The starting design was an antibody Fv set against a helical surface of the bacterial small ribosomal subunit protein bS20.

Target: MVPNTQVNKSAEKRVRQDRRKREQNRLVRGYIRDMMRQARSTEDEQSAKEAIPHAYSILDKAAKKGLIPKKTCARYKARIALRANRLKVAE

Starting design: VH: EVQLVESGGGLVQPGGSLRLSCAASGFTFDDYNMHWVRQAPGKGLEWLGEIRPSDGYTDYADSVKGRFTISADTSKNTAYLQMNSLRAEDTAVYYCARFYHYDGSSYLDYWGQGTLVTVSS VL: DIQMTQSPSSLSASVGDRVTITCRASQDAFPFLAWYQQKPGKAPKLLIYSFAFRQSGVPSRFSGSGSGTDFTLTISSLQPEDFATYYCQQRYDLPATFGQGTKVEIK

Structure prediction before any mutation:
Amino acid sequence: MVPNTQVNKSAEKRVRQDRRKREQNRLVRGYIRDMMRQARSTEDEQSAKEAIPHAYSILDKAAKKGLIPKKTCARYKARIALRANRLKVAE
Amino acid sequence: EVQLVESGGGLVQPGGSLRLSCAASGFTFDDYNMHWVRQAPGKGLEWLGEIRPSDGYTDYADSVKGRFTISADTSKNTAYLQMNSLRAEDTAVYYCARFYHYDGSSYLDYWGQGTLVTVSS
Amino acid sequence: DIQMTQSPSSLSASVGDRVTITCRASQDAFPFLAWYQQKPGKAPKLLIYSFAFRQSGVPSRFSGSGSGTDFTLTISSLQPEDFATYYCQQRYDLPATFGQGTKVEIK
């Protein structure tokens, strides 16, 4: 019934910071989904090769933060490399 | 057709209050966060805050925190910006914009036309 | 908070010129950077999201690039309709902050 306003100021800041972290993590996960979608649909070998360093960097950062499992990170990297290989062979 | 229509702008005295509305149509309102951005005459864009109507999440820029409140009425597909303790430096065009919160690659992809707020003695 | 510094603040260019605008973030913001175009009396329009992806309907002469703290918007061949003010916005950390803008004027 009685509000605990003094304690709530510190708790309120922590809740706000936690919400902002959750929103940031959602952005990272969404970017990974878009990046993987683009990688699967790429039809140009050179574009696929040029995307690998950026894609690996993002995937590694996400795995380090615990946003995706390490096994998922490895699987996604393999998919990107495999797609680039398929485009090279088709040439 | 996506539409965002701001309204409620006008002339107000320093220390006064004003409530802006952002009426949305042409999309599923609950799938988006609604953002408020202002632009003082001849100046750049300043992000003010946002609301996710689906769960009531809000966040504010430090410059307006404590004076401005963002709310939404999902039954009317409308977001609101309640502005209190207005100052001359709050004079600006106020825009609302949408952000698709289920896709992390989404950004402010549609903006309303803006509504002018003038704070003057 | 992450501050965004655009450069230059303004530039003059002719139709057909290659135009480059940069944003520098005070902290690593890659890849969550957007570019907006605003014409006088109009609302901003999203051009580029996630540092390099063009929004639907945006001409291919617009491209984005960047890494870490440094981001670039390039217009490969400036057209009459491209004279406007351009803003970057980071979404890496909240609050999502804008750069101060770059005005592109006719020479």

Binder residues are marked HC (heavy chain) or LC (light chain) and numbered sequentially along each chain; unmarked residues belong to the target. All structures and binding changes here were computed, and none was measured.

The heavy chain met a charged stretch, where HC Arg52 formed a salt bridge with Glu23 and HC Asp59 another with Arg20. Its CDR-H3 loop ran past Arg26 and Leu27 to Asp34. The light chain covered greasier ground: LC Phe30, Pro31 and Phe32 together lay against Leu27, Val28, Tyr31, His54 and Ile58, while LC Asp28 paired with Lys61. This design was the first template, the best design so far, against which each trial was judged.

## Trial 1: HC Y57W and G104A

HC Y57W with HC G104A scored about level with the template. In CDR-H2, tryptophan leaned on Arg19 and Glu23 just as tyrosine had. In CDR-H3, alanine rested against Tyr31, which glycine had only grazed, but LC Phe32 lost Leu27 and LC Phe53 lost Gln38. Neither mutation was kept.

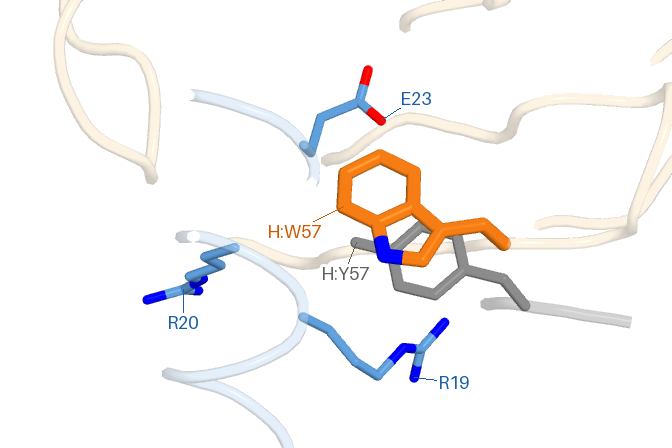
HC Y57W near Arg19, Arg20 and Glu23, with the old side chain gray, the new one orange and target residues blue. These views use one predicted model apiece and draw its polar contacts as dashes; some don't hold up in repeat predictions, and the text doesn't count them.

## Trial 2: HC H101R

The predicted effect of HC H101R was neutral. This CDR-H3 histidine had made a backbone hydrogen bond to Arg26, whereas arginine found no lasting partner. The bond therefore seemed dispensable, and the template stayed.

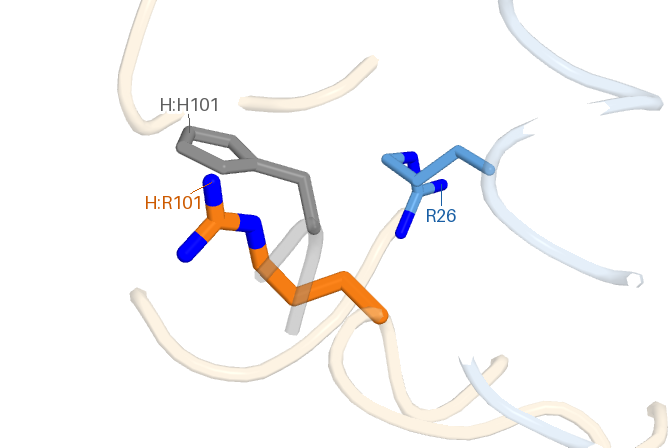
HC H101R beside Arg26.

## Trial 3: HC Y57E

HC Y57E was predicted to be tolerated, with no advantage. Glutamate gave up tyrosine's contact with Glu23 but stayed against Arg19 and formed a salt bridge with it. An exposed ion pair must compete with water, which may be why the exchange came out even. Tyrosine remained.

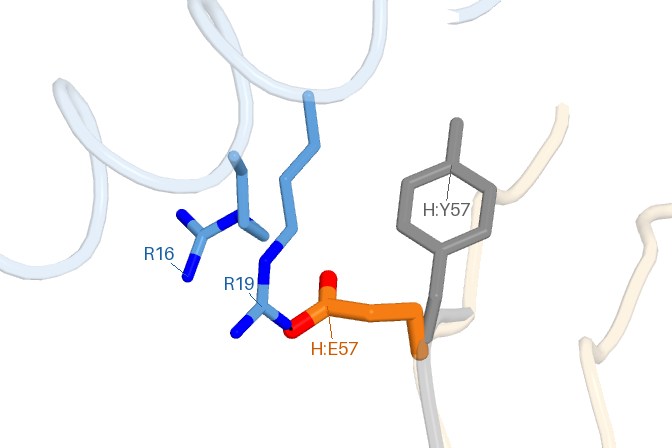
HC Y57E with Arg16 and Arg19, the old binder laid onto the new pose.

## Trial 4: LC Y92S

LC Y92S left the prediction essentially unchanged and was not adopted. Serine preserved this CDR-L3 position's backbone hydrogen bond to Gln24, which needs no particular side chain. The tyrosine's bond to Lys65 disappeared, as did the LC Asp28 salt bridge, at little apparent cost.

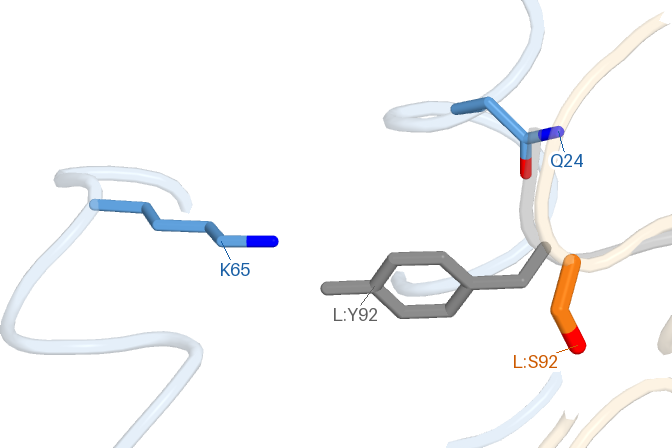
LC Y92S with Gln24 and Lys65.

## Trial 5: LC A52K

LC A52K came out ahead in the prediction and entered the template. Neither alanine nor lysine at this CDR-L2 position held a steady contact with the target. Elsewhere, LC Arg91 gained a backbone hydrogen bond to Gln24, while LC Ser50 and Phe53 left Tyr31. These contacts do not readily explain the gain.

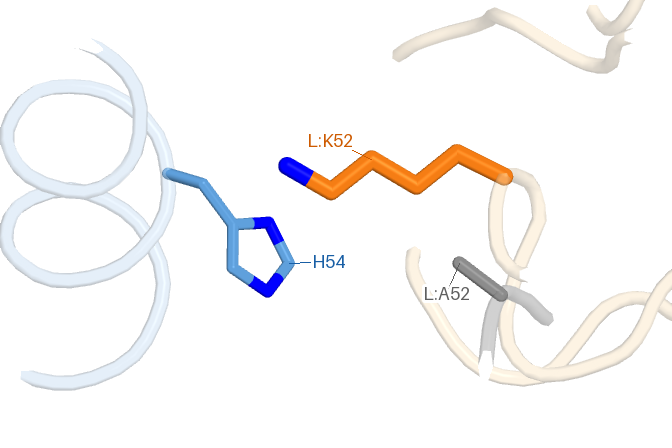
LC A52K near His54.

## Trial 6: HC R52D, HC G104L and LC L94P

Combining HC R52D, HC G104L and LC L94P had a negative predicted effect, so all were dropped. The binder settled in a different position, with HC Asp52 pairing with Arg19 where arginine had paired with Glu23. HC Leu104 touched Gly30 in place of glycine's backbone bond to Asp34, and LC Pro94 stayed against Arg20. The move also brought HC Glu50 near the like-charged Glu23. The charge reversal may have driven this, but it was not tested alone.

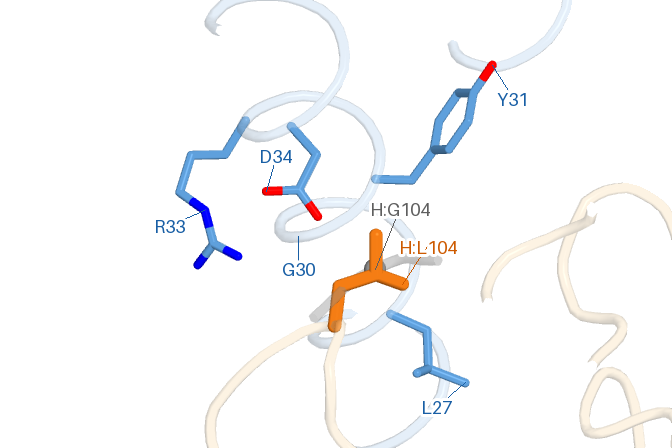
HC G104L among Leu27, Gly30, Tyr31, Arg33 and Asp34.

## Trial 7: HC G104N

On its own, HC G104N scored on a par with the template. Asparagine lay against Tyr31 and Asp34 but lacked glycine's backbone bond to Asp34. There was evidently room for a side chain, although this short polar one brought no net benefit and was not kept.

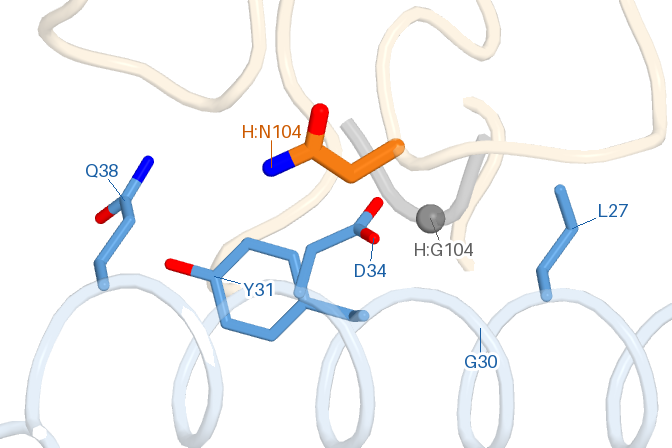
HC G104N with Leu27, Gly30, Tyr31, Asp34 and Gln38.

## Trial 8: HC D103E and LC R91G

HC D103E together with LC R91G was predicted to be severely damaging and was discarded. The variant could not be placed reliably, so its contacts are unknown. In the template, HC Asp103 sat near the like-charged Asp34, while LC Arg91 lay on Leu27 and bonded to Gln24 through its backbone. Glycine would remove that packing and could loosen CDR-L3, a plausible but unproven cause.

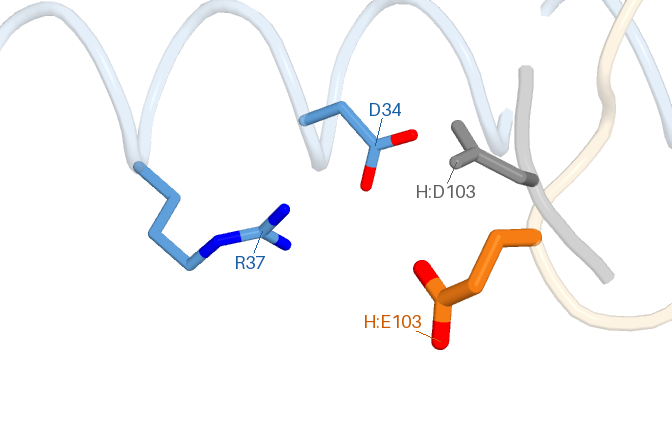
HC D103E near Asp34 and Arg37, the variant laid onto the earlier design's pose.

## Trial 9: HC G104M, LC F32I and LC R91N

A variant carrying HC G104M, LC F32I and LC R91N scored far below the template, which stood. Again no trustworthy binding arrangement emerged. The mutations replaced a glycine bonded to Asp34, an aromatic ring covering Val28 and Tyr31, and the arginine on Leu27. Replacing LC Arg91 was common to this trial and the previous one, which made it a suspect.

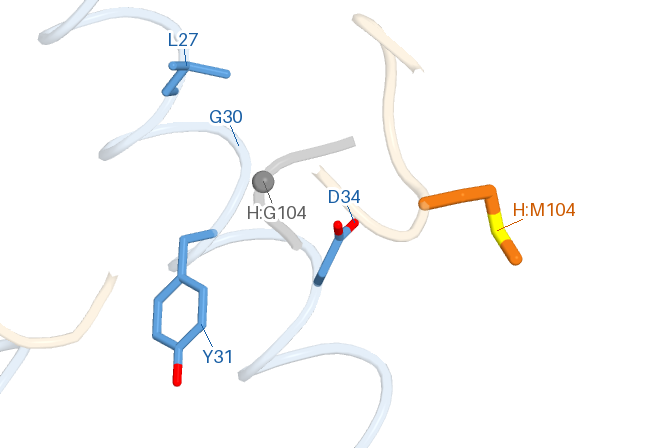
HC G104M with Leu27, Gly30, Tyr31 and Asp34, the variant laid onto the earlier design's pose.

## Trial 10: HC D103E and LC F30M

Pairing HC D103E with LC F30M had a strongly positive predicted effect, and both joined the template. Glutamate only brushed Asp34, perhaps easing the repulsion aspartate had faced. In CDR-L1, phenylalanine had rested on His54 and Ile58; methionine instead made a backbone hydrogen bond to Lys61. LC Asp28 and Tyr92 also closed against Lys61, and LC Phe32 regained Leu27, although backbone bonds to Gln24 were lost. The credit cannot be divided, but the result pointed further toward LC R91G as the problem in trial 8.

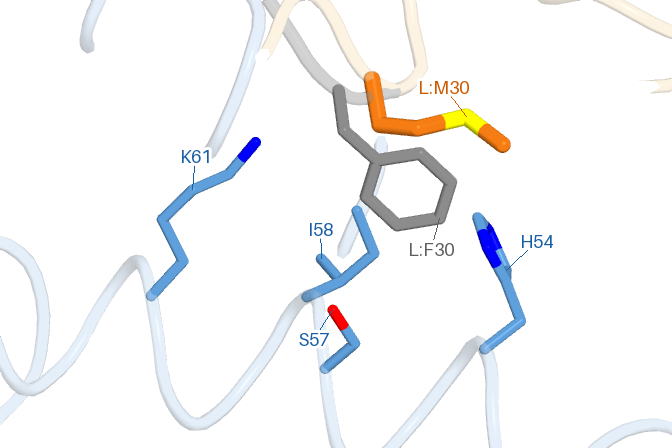
LC F30M with His54, Ser57, Ile58 and Lys61.

## Trial 11: HC T58Q, E103K and G104M

The heavy-chain mutations T58Q, E103K and G104M were together predicted to be advantageous, and all were carried forward. Where glycine had hardly reached the helix, HC Met104 spread across Tyr31, Asp34, Met35 and Gln38 and bonded to Asp34 through its backbone. Neighboring HC Tyr102 gained hydrogen bonds to Glu23 and Arg33. HC Gln58 and Lys103, like their predecessors, made little or no contact, so the long, flexible methionine seemed the likeliest contributor.

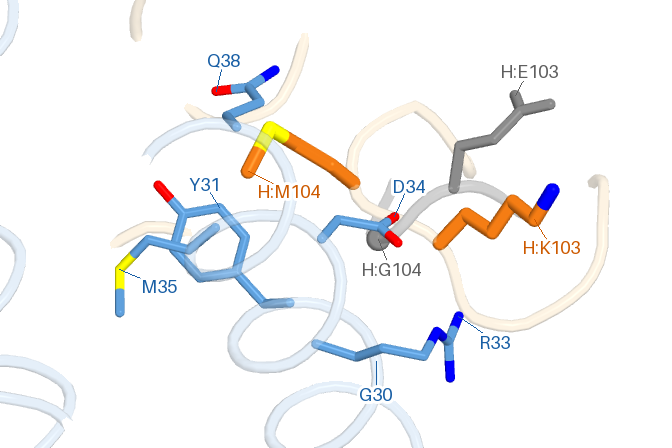
HC G104M and E103K with Gly30, Tyr31, Arg33, Asp34, Met35 and Gln38.

## Trial 12: HC M104L

HC M104L came out behind in the prediction, so methionine stayed. Leucine retained Tyr31 and Asp34, including the backbone bond, but fell short of Met35 and Gln38, and HC Tyr102 lost its bond to Glu23. Since both side chains are hydrophobic, this single change suggested that methionine's unbranched reach mattered.

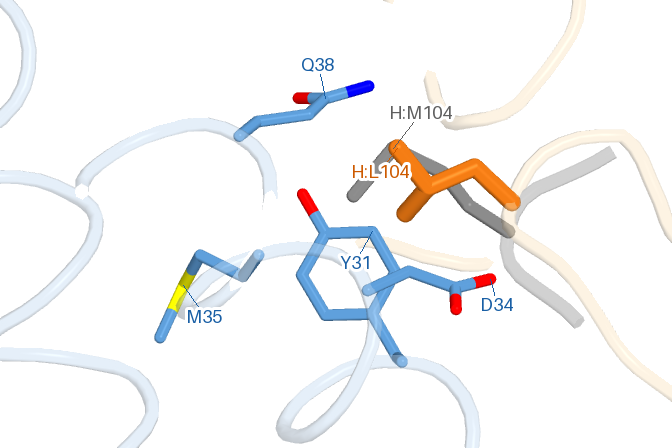
HC M104L with Tyr31, Asp34, Met35 and Gln38.

## Trial 13: LC P31R

The predicted effect of LC P31R was strongly negative, and it was rejected. Proline had nestled among Tyr31, His54 and Ile58. Arginine kept Ile58 and hydrogen-bonded to His54, but left Tyr31 and brought its positive charge close to Lys61. Across the interface, HC Tyr102 lost its bonds to Glu23 and Arg33. A long, charged side chain probably fitted poorly in this largely nonpolar spot.

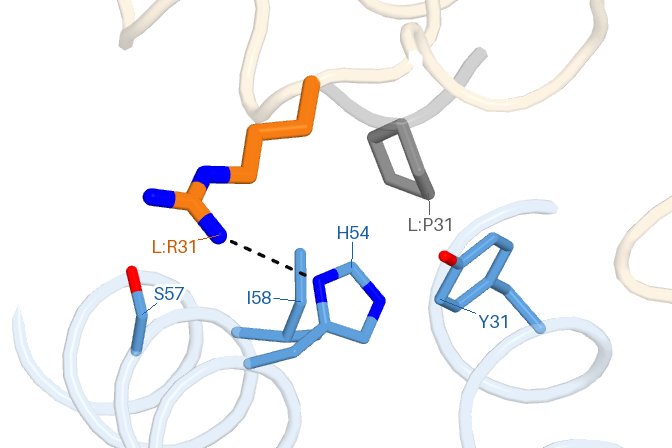
LC P31R with Tyr31, His54, Ser57 and Ile58.

## Trial 14: LC P31I and K52Q

With LC P31I and LC K52Q, the design scored below the template, and neither was retained. Isoleucine touched the same residues as proline, and glutamine skimmed His54 as lysine had. However, LC Met30 slipped from His54 and HC Met104 from Gln38. The cost could reflect losing proline's rigidity, the lysine from trial 5, or both.

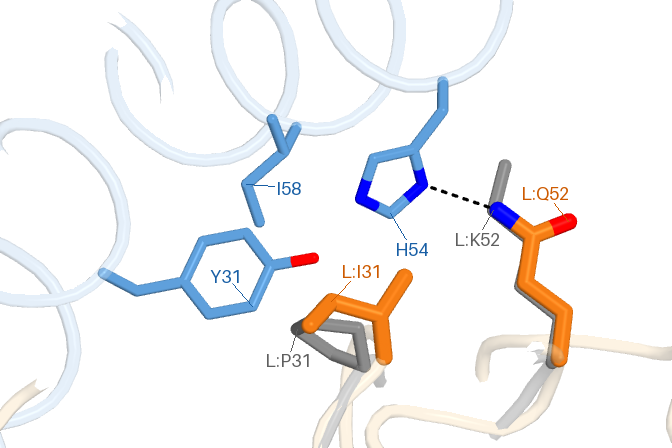
LC P31I and K52Q with Tyr31, His54 and Ile58, the old binder laid onto the new pose.

## Trial 15: HC R52D and M104E

HC R52D plus HC M104E fell far behind in the prediction and was set aside. As in trial 6, the binder moved and HC Asp52 paired with Arg19, abandoning Glu23. HC Glu104 touched Gly30 and formed a salt bridge with Arg33, but surrendered methionine's broad footprint. The new ion pairs apparently could not repay the lost packing and original pairings.

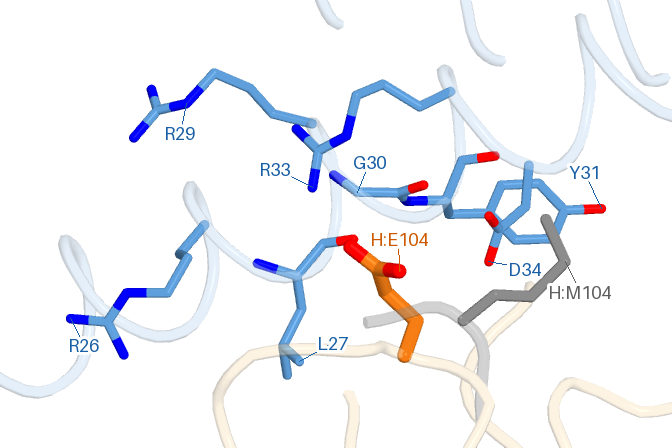
HC M104E with Arg26, Leu27, Arg29, Gly30, Tyr31, Arg33 and Asp34, the old binder laid onto the new pose.

## Trial 16: LC R91E and Y92Q

LC R91E with LC Y92Q was predicted to be highly damaging, leaving the template unchanged. No dependable complex was obtained. Arginine had covered Leu27, while tyrosine had lain against Gln24 and Val28 and bonded to Lys65. Because serine was tolerated at LC position 92 in an earlier template, suspicion fell mainly on losing LC Arg91.

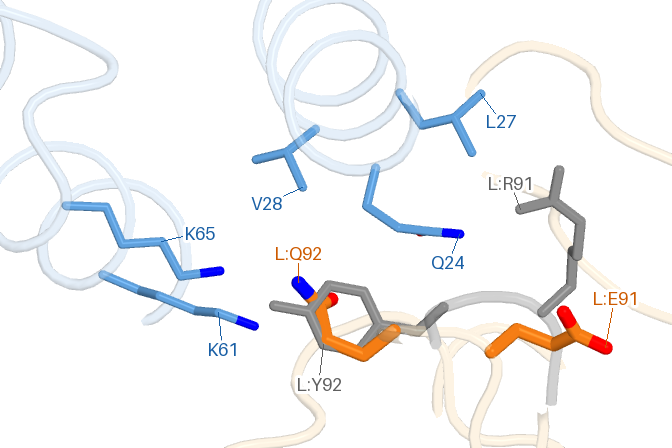
LC Y92Q and R91E with Gln24, Leu27, Val28, Lys61 and Lys65.

## What the predictions favor

The best design came from trial 11. It carried HC T58Q, D103K and G104M with LC F30M and A52K, and scored far above the start, with a confidently predicted interface.

Final design: VH: EVQLVESGGGLVQPGGSLRLSCAASGFTFDDYNMHWVRQAPGKGLEWLGEIRPSDGYQDYADSVKGRFTISADTSKNTAYLQMNSLRAEDTAVYYCARFYHYKMSSYLDYWGQGTLVTVSS VL: DIQMTQSPSSLSASVGDRVTITCRASQDAMPFLAWYQQKPGKAPKLLIYSFKFRQSGVPSRFSGSGSGTDFTLTISSLQPEDFATYYCQQRYDLPATFGQGTKVEIK

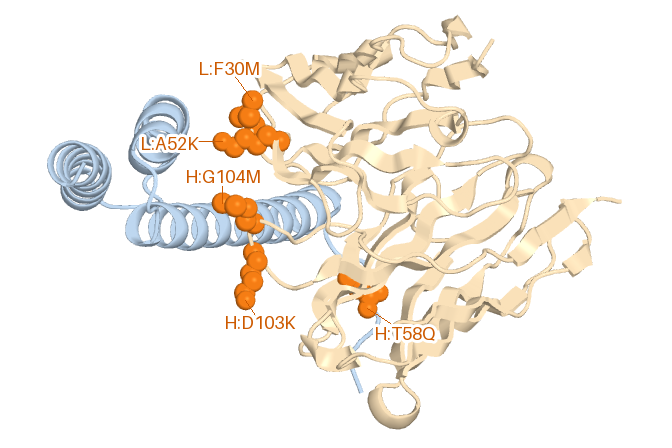
The final complex, with the target pale blue, the binder pale orange and side chains that differ from the start as orange spheres.

The predictions favored close coverage of the target's surface around Leu27, Val28, Tyr31 and Ile58. That meant a long, unbranched hydrophobic residue at HC 104, reaching Met35 and Gln38, and a compact proline at LC 31 beside the aromatic LC Phe32. Methionine at LC 30, no aspartate at HC 103 and lysine at LC 52 accompanied gains, though only the last was tested alone.

They also favored keeping LC Arg91 on Leu27 and HC Arg52 paired with Glu23. Every variant replacing either scored lower, although each carried other mutations. HC Tyr102 and HC Asp59 added polar links to Glu23 and Arg20, while HC 57, HC 101 and LC 92 tolerated substitution. The changes to avoid, by these predictions, were arginine at LC 31, a shorter side chain in place of HC Met104, and acidic substitutions that chased this target's many arginines at the expense of established contacts.